Client: The target is a thiamine-binding protein domain-containing protein: MVIADIAVMPLRPYKGEEEMYKVVDACIAEIEKSGLKCEIGAMSTTVEGDFDEVFELLKKVHKIPFNLGCERVITVARVDEKAGGLTIDEKLRNHR

The starting antibody Fv is: VH: QVQLVQSGAEVKKPGSSVKVSCKASGYTFTDYDISWVRQAPGQGLEWIGGIDPEKDETNYNAKFQGRVTITVDKSTTTAYMELSSLRSEDTAVYFCARTVEILRTYLLNVWGQGTTVTVSS VL: DIQMTQSPSSLSASVGDRVTITCKASQSIGEAVAWYQQKPGKAPKFLIMADGVRFSGVPDRFSGSGSGTDFTLTISSLQPEDFATYFCQQGYSYPLTFGQGTKLEIK

The two are predicted to dock like this:
Amino acid sequence: MVIADIAVMPLRPYKGEEEMYKVVDACIAEIEKSGLKCEIGAMSTTVEGDFDEVFELLKKVHKIPFNLGCERVITVARVDEKAGGLTIDEKLRNHR
Amino acid sequence: QVQLVQSGAEVKKPGSSVKVSCKASGYTFTDYDISWVRQAPGQGLEWIGGIDPEKDETNYNAKFQGRVTITVDKSTTTAYMELSSLRSEDTAVYFCARTVEILRTYLLNVWGQGTTVTVSS
Amino acid sequence: DIQMTQSPSSLSASVGDRVTITCKASQSIGEAVAWYQQKPGKAPKFLIMADGVRFSGVPDRFSGSGSGTDFTLTISSLQPEDFATYFCQQGYSYPLTFGQGTKLEIK
């Protein structure tokens, strides 16, 4: 089990900020439908899952803006892995 | 830029076969399925089948099963559709298109320019 | 196979009009519908999904809605470049199937 937070930033077009938000919302919806435990934040979405599942999801969500006709995308992901596994609840136990 | 470029127009006799090519560029060819769709003159769109280029696995519309063969050549990033035992009702424009899945919906986000196939005696 | 029944089959309208095209699926398919625009002699182009997610560059006057069996495409203020044939398509399961099309013509 690993934790990742994922932020997808489509860079085009400059006009249609509302359209850009709809593309980002499609990426978030894909994460929600993945079956992985997730928490939506203002700056990123945190997921918990097996290493290969998390990276397959990352690959898929990075491509969604291209499949919707965007020409350039930055995706930022931070991955936290502990030998023997790590969960969101374990990482946050002292703050919940 | 993602692009699908198809082979040129064909004129065929009934009973013969046609093979249409679709050259893909601008993306990793094996990451996406290719579908074939046809449109008879003045009519709507009909999905013929598709192929997963990574697994070399095909899926055909039952209407065309037994007459259609869809293949890929990974080295040239080219898909092919061969339709045999041609009839006059097979006269149509044949399109290839890249298949994607977004929010559990299969859809065709990039299309080739089309190949006109005319079947006449 | 899932049938998609599109209406109307043709429609005459003026620039500036609001138009609505409907599509009905033969079974419940969630929101699994895509809409395409086709101009004469050209390939279809993917426009928008049923939940309103647009392909890049599609103007916001195009909107999509619906779930289950009933789906709509709306153009809020028709422009000269919007005169074309429109197709709905279910993407829920193979074989992929299309509505018969709606030809939108200038009045």

Consultant: All structures and binding effects here are predicted by computation, not measured at the bench.

Client: Numbering each chain sequentially, what does heavy Leu103 to His do?

Consultant: This CDR-H3 leucine rests against the target's helical Ala29, and its backbone hydrogen-bonds to Glu30. With histidine, predicted affinity increases, making this the reference, the design to build on. His103 keeps those contacts, lies against target Ala26, Glu30 and Lys33, and hydrogen-bonds to Ala26's backbone, though heavy Arg104 loses its packing against Lys33. A compact ring that both packs and bonds probably suits this helix.

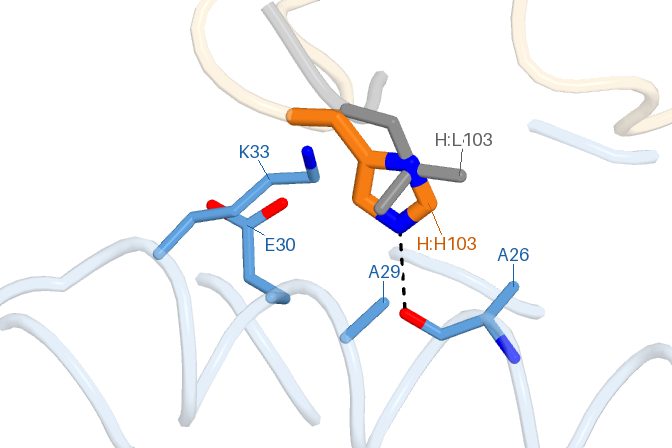
Heavy Leu103 (gray) to His (orange), with target Ala26, Ala29, Glu30 and Lys33 in blue. These views use one predicted model apiece and draw its polar contacts as dashes; only those that persist from model to model count as bonds in the text.

Client: What about heavy His103 to Arg?

Consultant: That replaces the ring spanning target Ala26 to Lys33. Predicted affinity decreases sharply, and no reliable binding arrangement emerges. Arginine may be too long and flexible here.

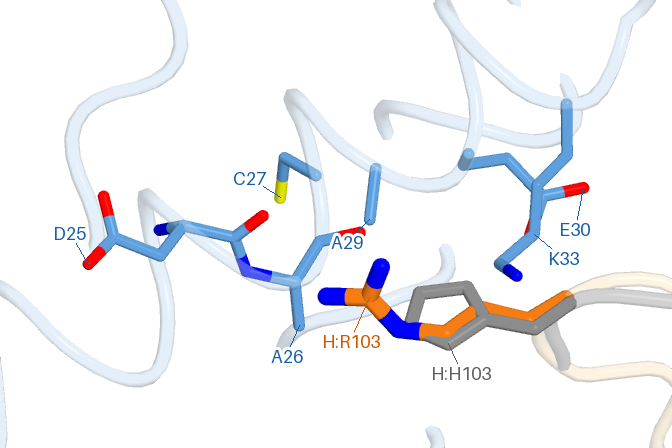
Heavy His103 to Arg, overlaid on the reference pose near target Ala26, Ala29, Glu30 and Lys33.

Client: And light Glu31 to Trp with light Arg54 to Tyr?

Consultant: Glu31 in CDR-L1 forms a salt bridge with target Lys33, while Arg54 in CDR-L2 sits near the similarly charged target Lys22. The pair underperforms badly in silico, with no dependable pose. Losing the bridge could outweigh any relief from repulsion, but neither mutation is tested alone.

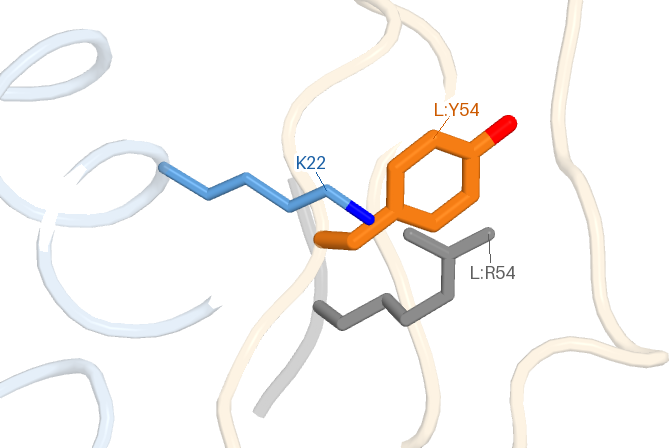
Light Arg54 to Tyr, overlaid on the reference pose near target Lys22.

Client: How does heavy His103 to Asn fare with heavy Arg104 to Asp?

Consultant: His103 hydrogen-bonds to the target backbone at Ala26, and Arg104 at Lys33. This is a poorer predicted binder. Asn103 bonds to target Glu30 and touches Lys33 but leaves both alanines, while Asp104 only grazes Lys33. Light Asp60 also loses its salt bridge to target Lys22. The shorter side chains probably cover too little of the helix.

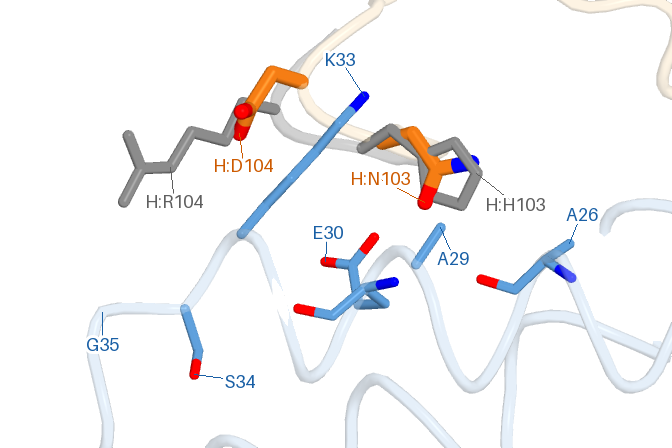
Heavy His103 to Asn and Arg104 to Asp, with target Ala26, Ala29, Glu30 and Lys33.

Client: What happens with heavy Tyr32 to Gln and heavy Arg98 to Leu?

Consultant: Tyr32 in CDR-H1 hydrogen-bonds to target Asn67, and Arg98 in CDR-H3 brushes target Phe66. Together the mutations are expected to reduce affinity greatly, and the antibody cannot be placed with confidence. Glutamine may fall short of Asn67, or Arg98 may be supporting its loop.

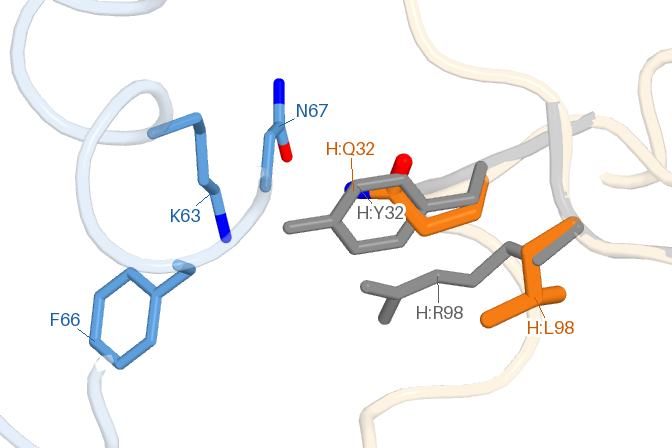
Heavy Tyr32 to Gln and Arg98 to Leu, overlaid on the reference pose near target Phe66 and Asn67.

Client: This round pairs heavy Arg104 to Leu with light Val53 to Ile. What follows?

Consultant: Arg104 bonds to the backbone of target Lys33, and Val53 in CDR-L2 rests against target Ala26 and Leu68. Predicted affinity is essentially unchanged, so the reference stays. Ile53 keeps valine's contacts, while Leu104 only skims Lys33, suggesting that arginine's bond is dispensable in this pairing.

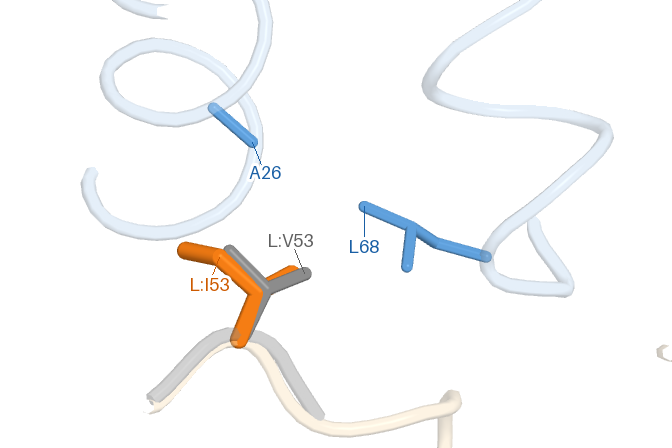
Light Val53 to Ile, with target Ala26 and Leu68.

Client: And heavy Ile102 to Arg?

Consultant: This CDR-H3 isoleucine nestles against Ile64, Asn67 and Leu68 on a target helix. The variant is a far poorer predicted binder, with no trustworthy pose. A long, charged side chain probably fits badly on this largely hydrophobic patch.

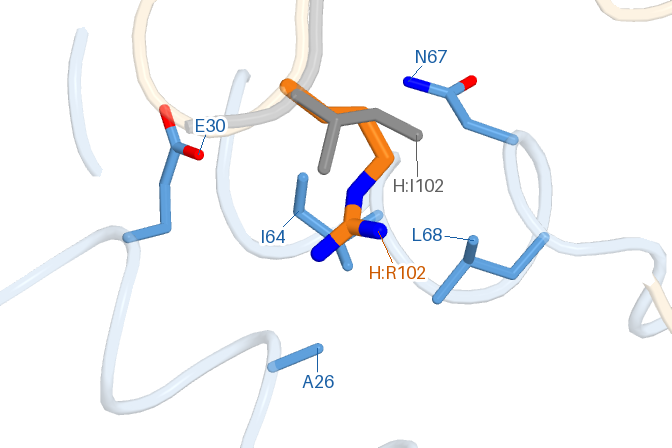
Heavy Ile102 to Arg, overlaid on the reference pose near target Ile64, Asn67 and Leu68.

Client: What about light Asp51 to Tyr with light Arg54 to Lys?

Consultant: In CDR-L2, Asp51 just reaches target Lys33, and Arg54 lies near target Lys22. Predicted affinity decreases steeply, leaving the pose uncertain. Lysine keeps the positive charge, while tyrosine adds bulk and removes an acid that may complement Lys33. Either mutation could be responsible.

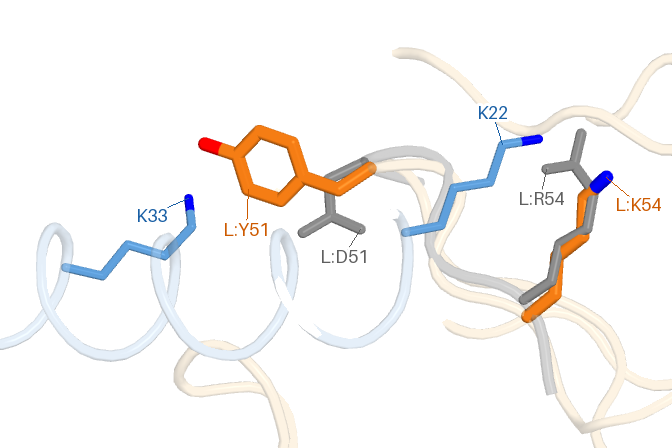
Light Asp51 to Tyr and Arg54 to Lys, overlaid on the reference pose near target Lys22 and Lys33.

Client: How does heavy His103 to Trp compare?

Consultant: Histidine contacts target Ala26, Ala29, Glu30 and Lys33. Tryptophan underperforms severely in silico. It lies against target Asp25, Ala26 and Ala29, with both hydrogen bonds gone. Heavy Tyr32 and Arg98 gain contacts with target Asn67, but heavy Ile102 leaves target Ile64, and salt bridges break between heavy Asp31 and target Lys63 and between light Asp60 and target Lys22. The larger ring seems to shift the whole interface.

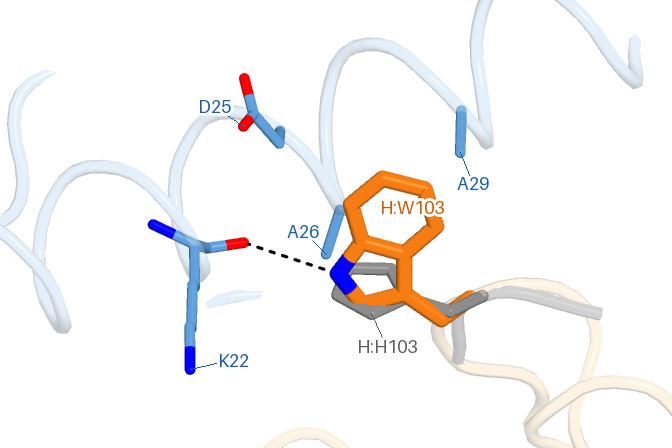
Heavy His103 to Trp, with the reference overlaid on the new pose near target Asp25, Ala26 and Ala29.

Client: And heavy Asn109 to Ser with light Ser56 to Thr?

Consultant: Asn109 in CDR-H3 bonds to the backbone of target Asn67. Ser56 in CDR-L2 touches target Gly69 and shares a backbone-to-backbone hydrogen bond with Leu68. The pair outperforms in silico and becomes the reference. Thr56 keeps that bond, adds another to Leu68's backbone, and packs against Leu68 instead of Gly69. Ser109 hardly reaches Asn67, but heavy Glu101's backbone now bonds to it. A closer fit at this helix end may explain the gain, though neither mutation can take sole credit.

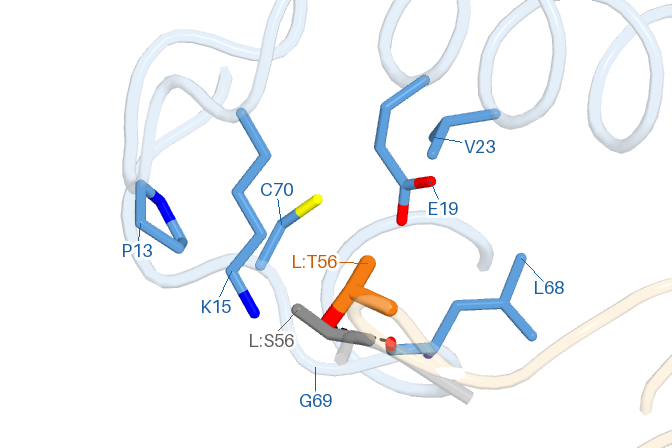
Light Ser56 to Thr, with target Leu68, Gly69 and Cys70.

Client: What comes of heavy Val100 to Ala with light Glu31 to Lys?

Consultant: Val100 in CDR-H3 leans on target Asn67, and Glu31 pairs with target Lys33. The combination is expected to reduce affinity substantially, and yields no convincing pose. Alanine offers less packing surface, and lysine plausibly turns attraction into repulsion.

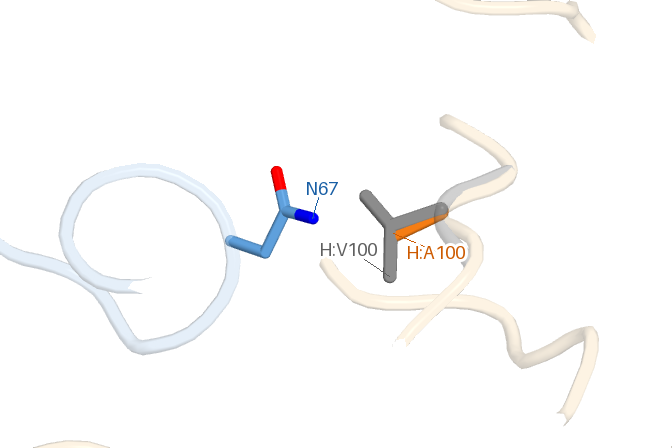
Heavy Val100 to Ala, overlaid on the reference pose near target Asn67.

Client: And heavy Val100 to His alone?

Consultant: Valine's partner is again target Asn67. Predicted affinity decreases greatly, with no clear binding mode. A ring may be too bulky for the space this small, branched side chain fills.

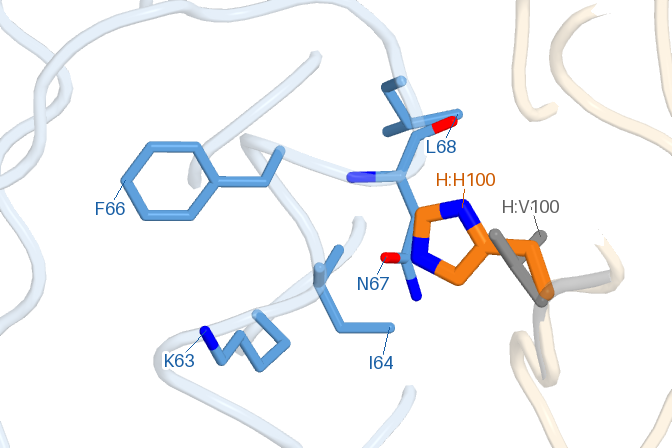
Heavy Val100 to His, overlaid on the reference pose near target Lys63, Ile64 and Asn67.

Client: How about heavy Glu101 to Ala with heavy Arg104 to Lys?

Consultant: Glu101 bonds through its backbone to target Asn67, and Arg104 now bonds to the backbones of target Lys33 and Ser34. This is a much poorer predicted binder, without a reliable pose. Those contacts explain little, since alanine retains a backbone and leucine is tolerated at 104 in an earlier pairing. Glu101's charge may matter, as it bridges to target Lys60 in the starting design.

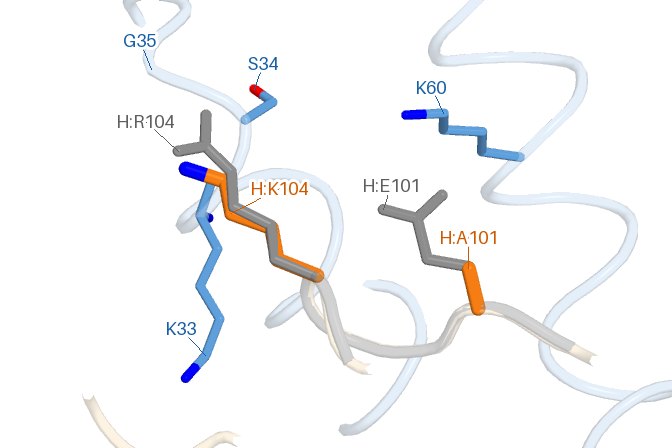
Heavy Glu101 to Ala and Arg104 to Lys, overlaid on the reference pose near target Lys33, Ser34 and Lys60.

Client: This round combines heavy Val100 to Ser and heavy His103 to Phe. How does it fare?

Consultant: Val100 touches target Asn67, while His103 spans target Ala26 to Lys33. The variant underperforms markedly in silico. Ser100 still meets Asn67, and Phe103 keeps all of histidine's contacts except the hydrogen bond to Ala26. That bond or valine's hydrophobic bulk may matter, but such similar contacts hardly explain so large a drop.

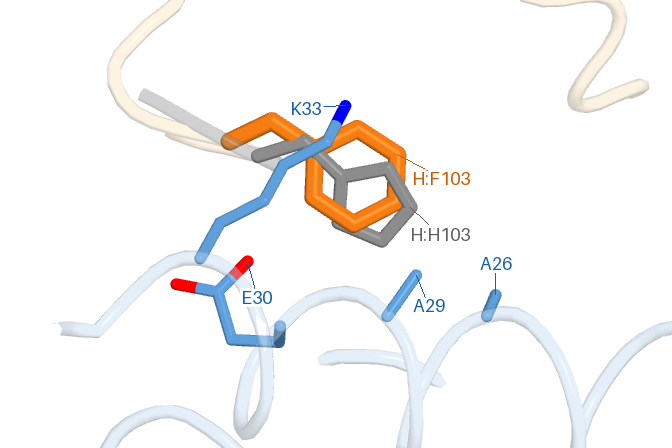
Heavy His103 to Phe, with target Ala26, Ala29, Glu30 and Lys33.

Client: And light Val53 to Thr with light Thr56 to Met?

Consultant: Val53 touches target Ala26 and Leu68, and Thr56 packs against and bonds to Leu68. The pair is expected to enhance affinity and becomes the reference. Thr53 retains only Leu68. Met56 keeps the backbone-to-backbone bond and reaches target Pro13, Lys15, Glu19, Met20 and Cys70, although light Asp60 now sits near the like charge of target Glu18. Methionine's reach across these loop and helix residues probably helps, but its effect is not isolated.

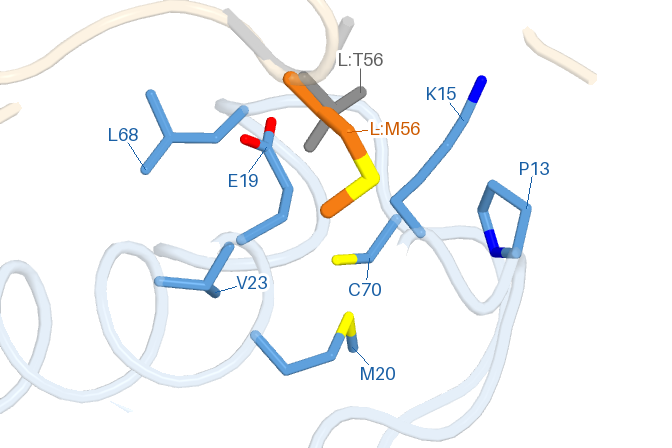
Light Thr56 to Met, with target Pro13, Lys15, Glu19, Met20, Leu68 and Cys70.

Client: Which design ranks highest overall?

Consultant: The one carrying heavy His103 and Ser109 with light Thr53 and Met56, a far better predicted binder than the start: VH: QVQLVQSGAEVKKPGSSVKVSCKASGYTFTDYDISWVRQAPGQGLEWIGGIDPEKDETNYNAKFQGRVTITVDKSTTTAYMELSSLRSEDTAVYFCARTVEIHRTYLLSVWGQGTTVTVSS VL: DIQMTQSPSSLSASVGDRVTITCKASQSIGEAVAWYQQKPGKAPKFLIMADGTRFMGVPDRFSGSGSGTDFTLTISSLQPEDFATYFCQQGYSYPLTFGQGTKLEIK

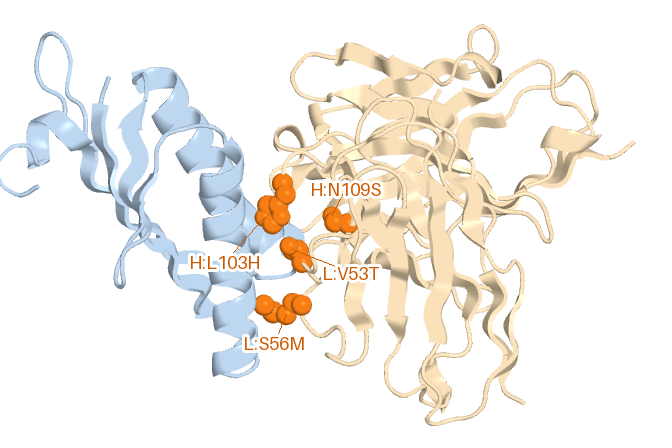
The final complex, with the target pale blue, the antibody pale orange and side chains that differ from the start as orange spheres.

Client: What does this target want from a binder?

Consultant: Along the target helix from Ala26 to Lys33, the predictions favor a compact, hydrogen-bonding ring, histidine, at heavy 103. Around target Ile64, Asn67 and Leu68, they favor branched hydrophobic residues at heavy 100 and 102, supported by heavy Tyr32's hydrogen bond and light Phe55's packing. At light 56 they prefer a long, flexible methionine, at least alongside light Thr53.

Acids facing target lysines also appear worth keeping: light Glu31 and Asp51 for Lys33, light Asp60 for Lys22, and heavy Asp31 for Lys63. Heavy 104 and light 53 look more tolerant. The clearest things to avoid are arginine at heavy 102 or 103, tryptophan at heavy 103 and histidine at heavy 100. Removing acids near the target's lysines also looks risky, though that evidence comes only from paired mutations.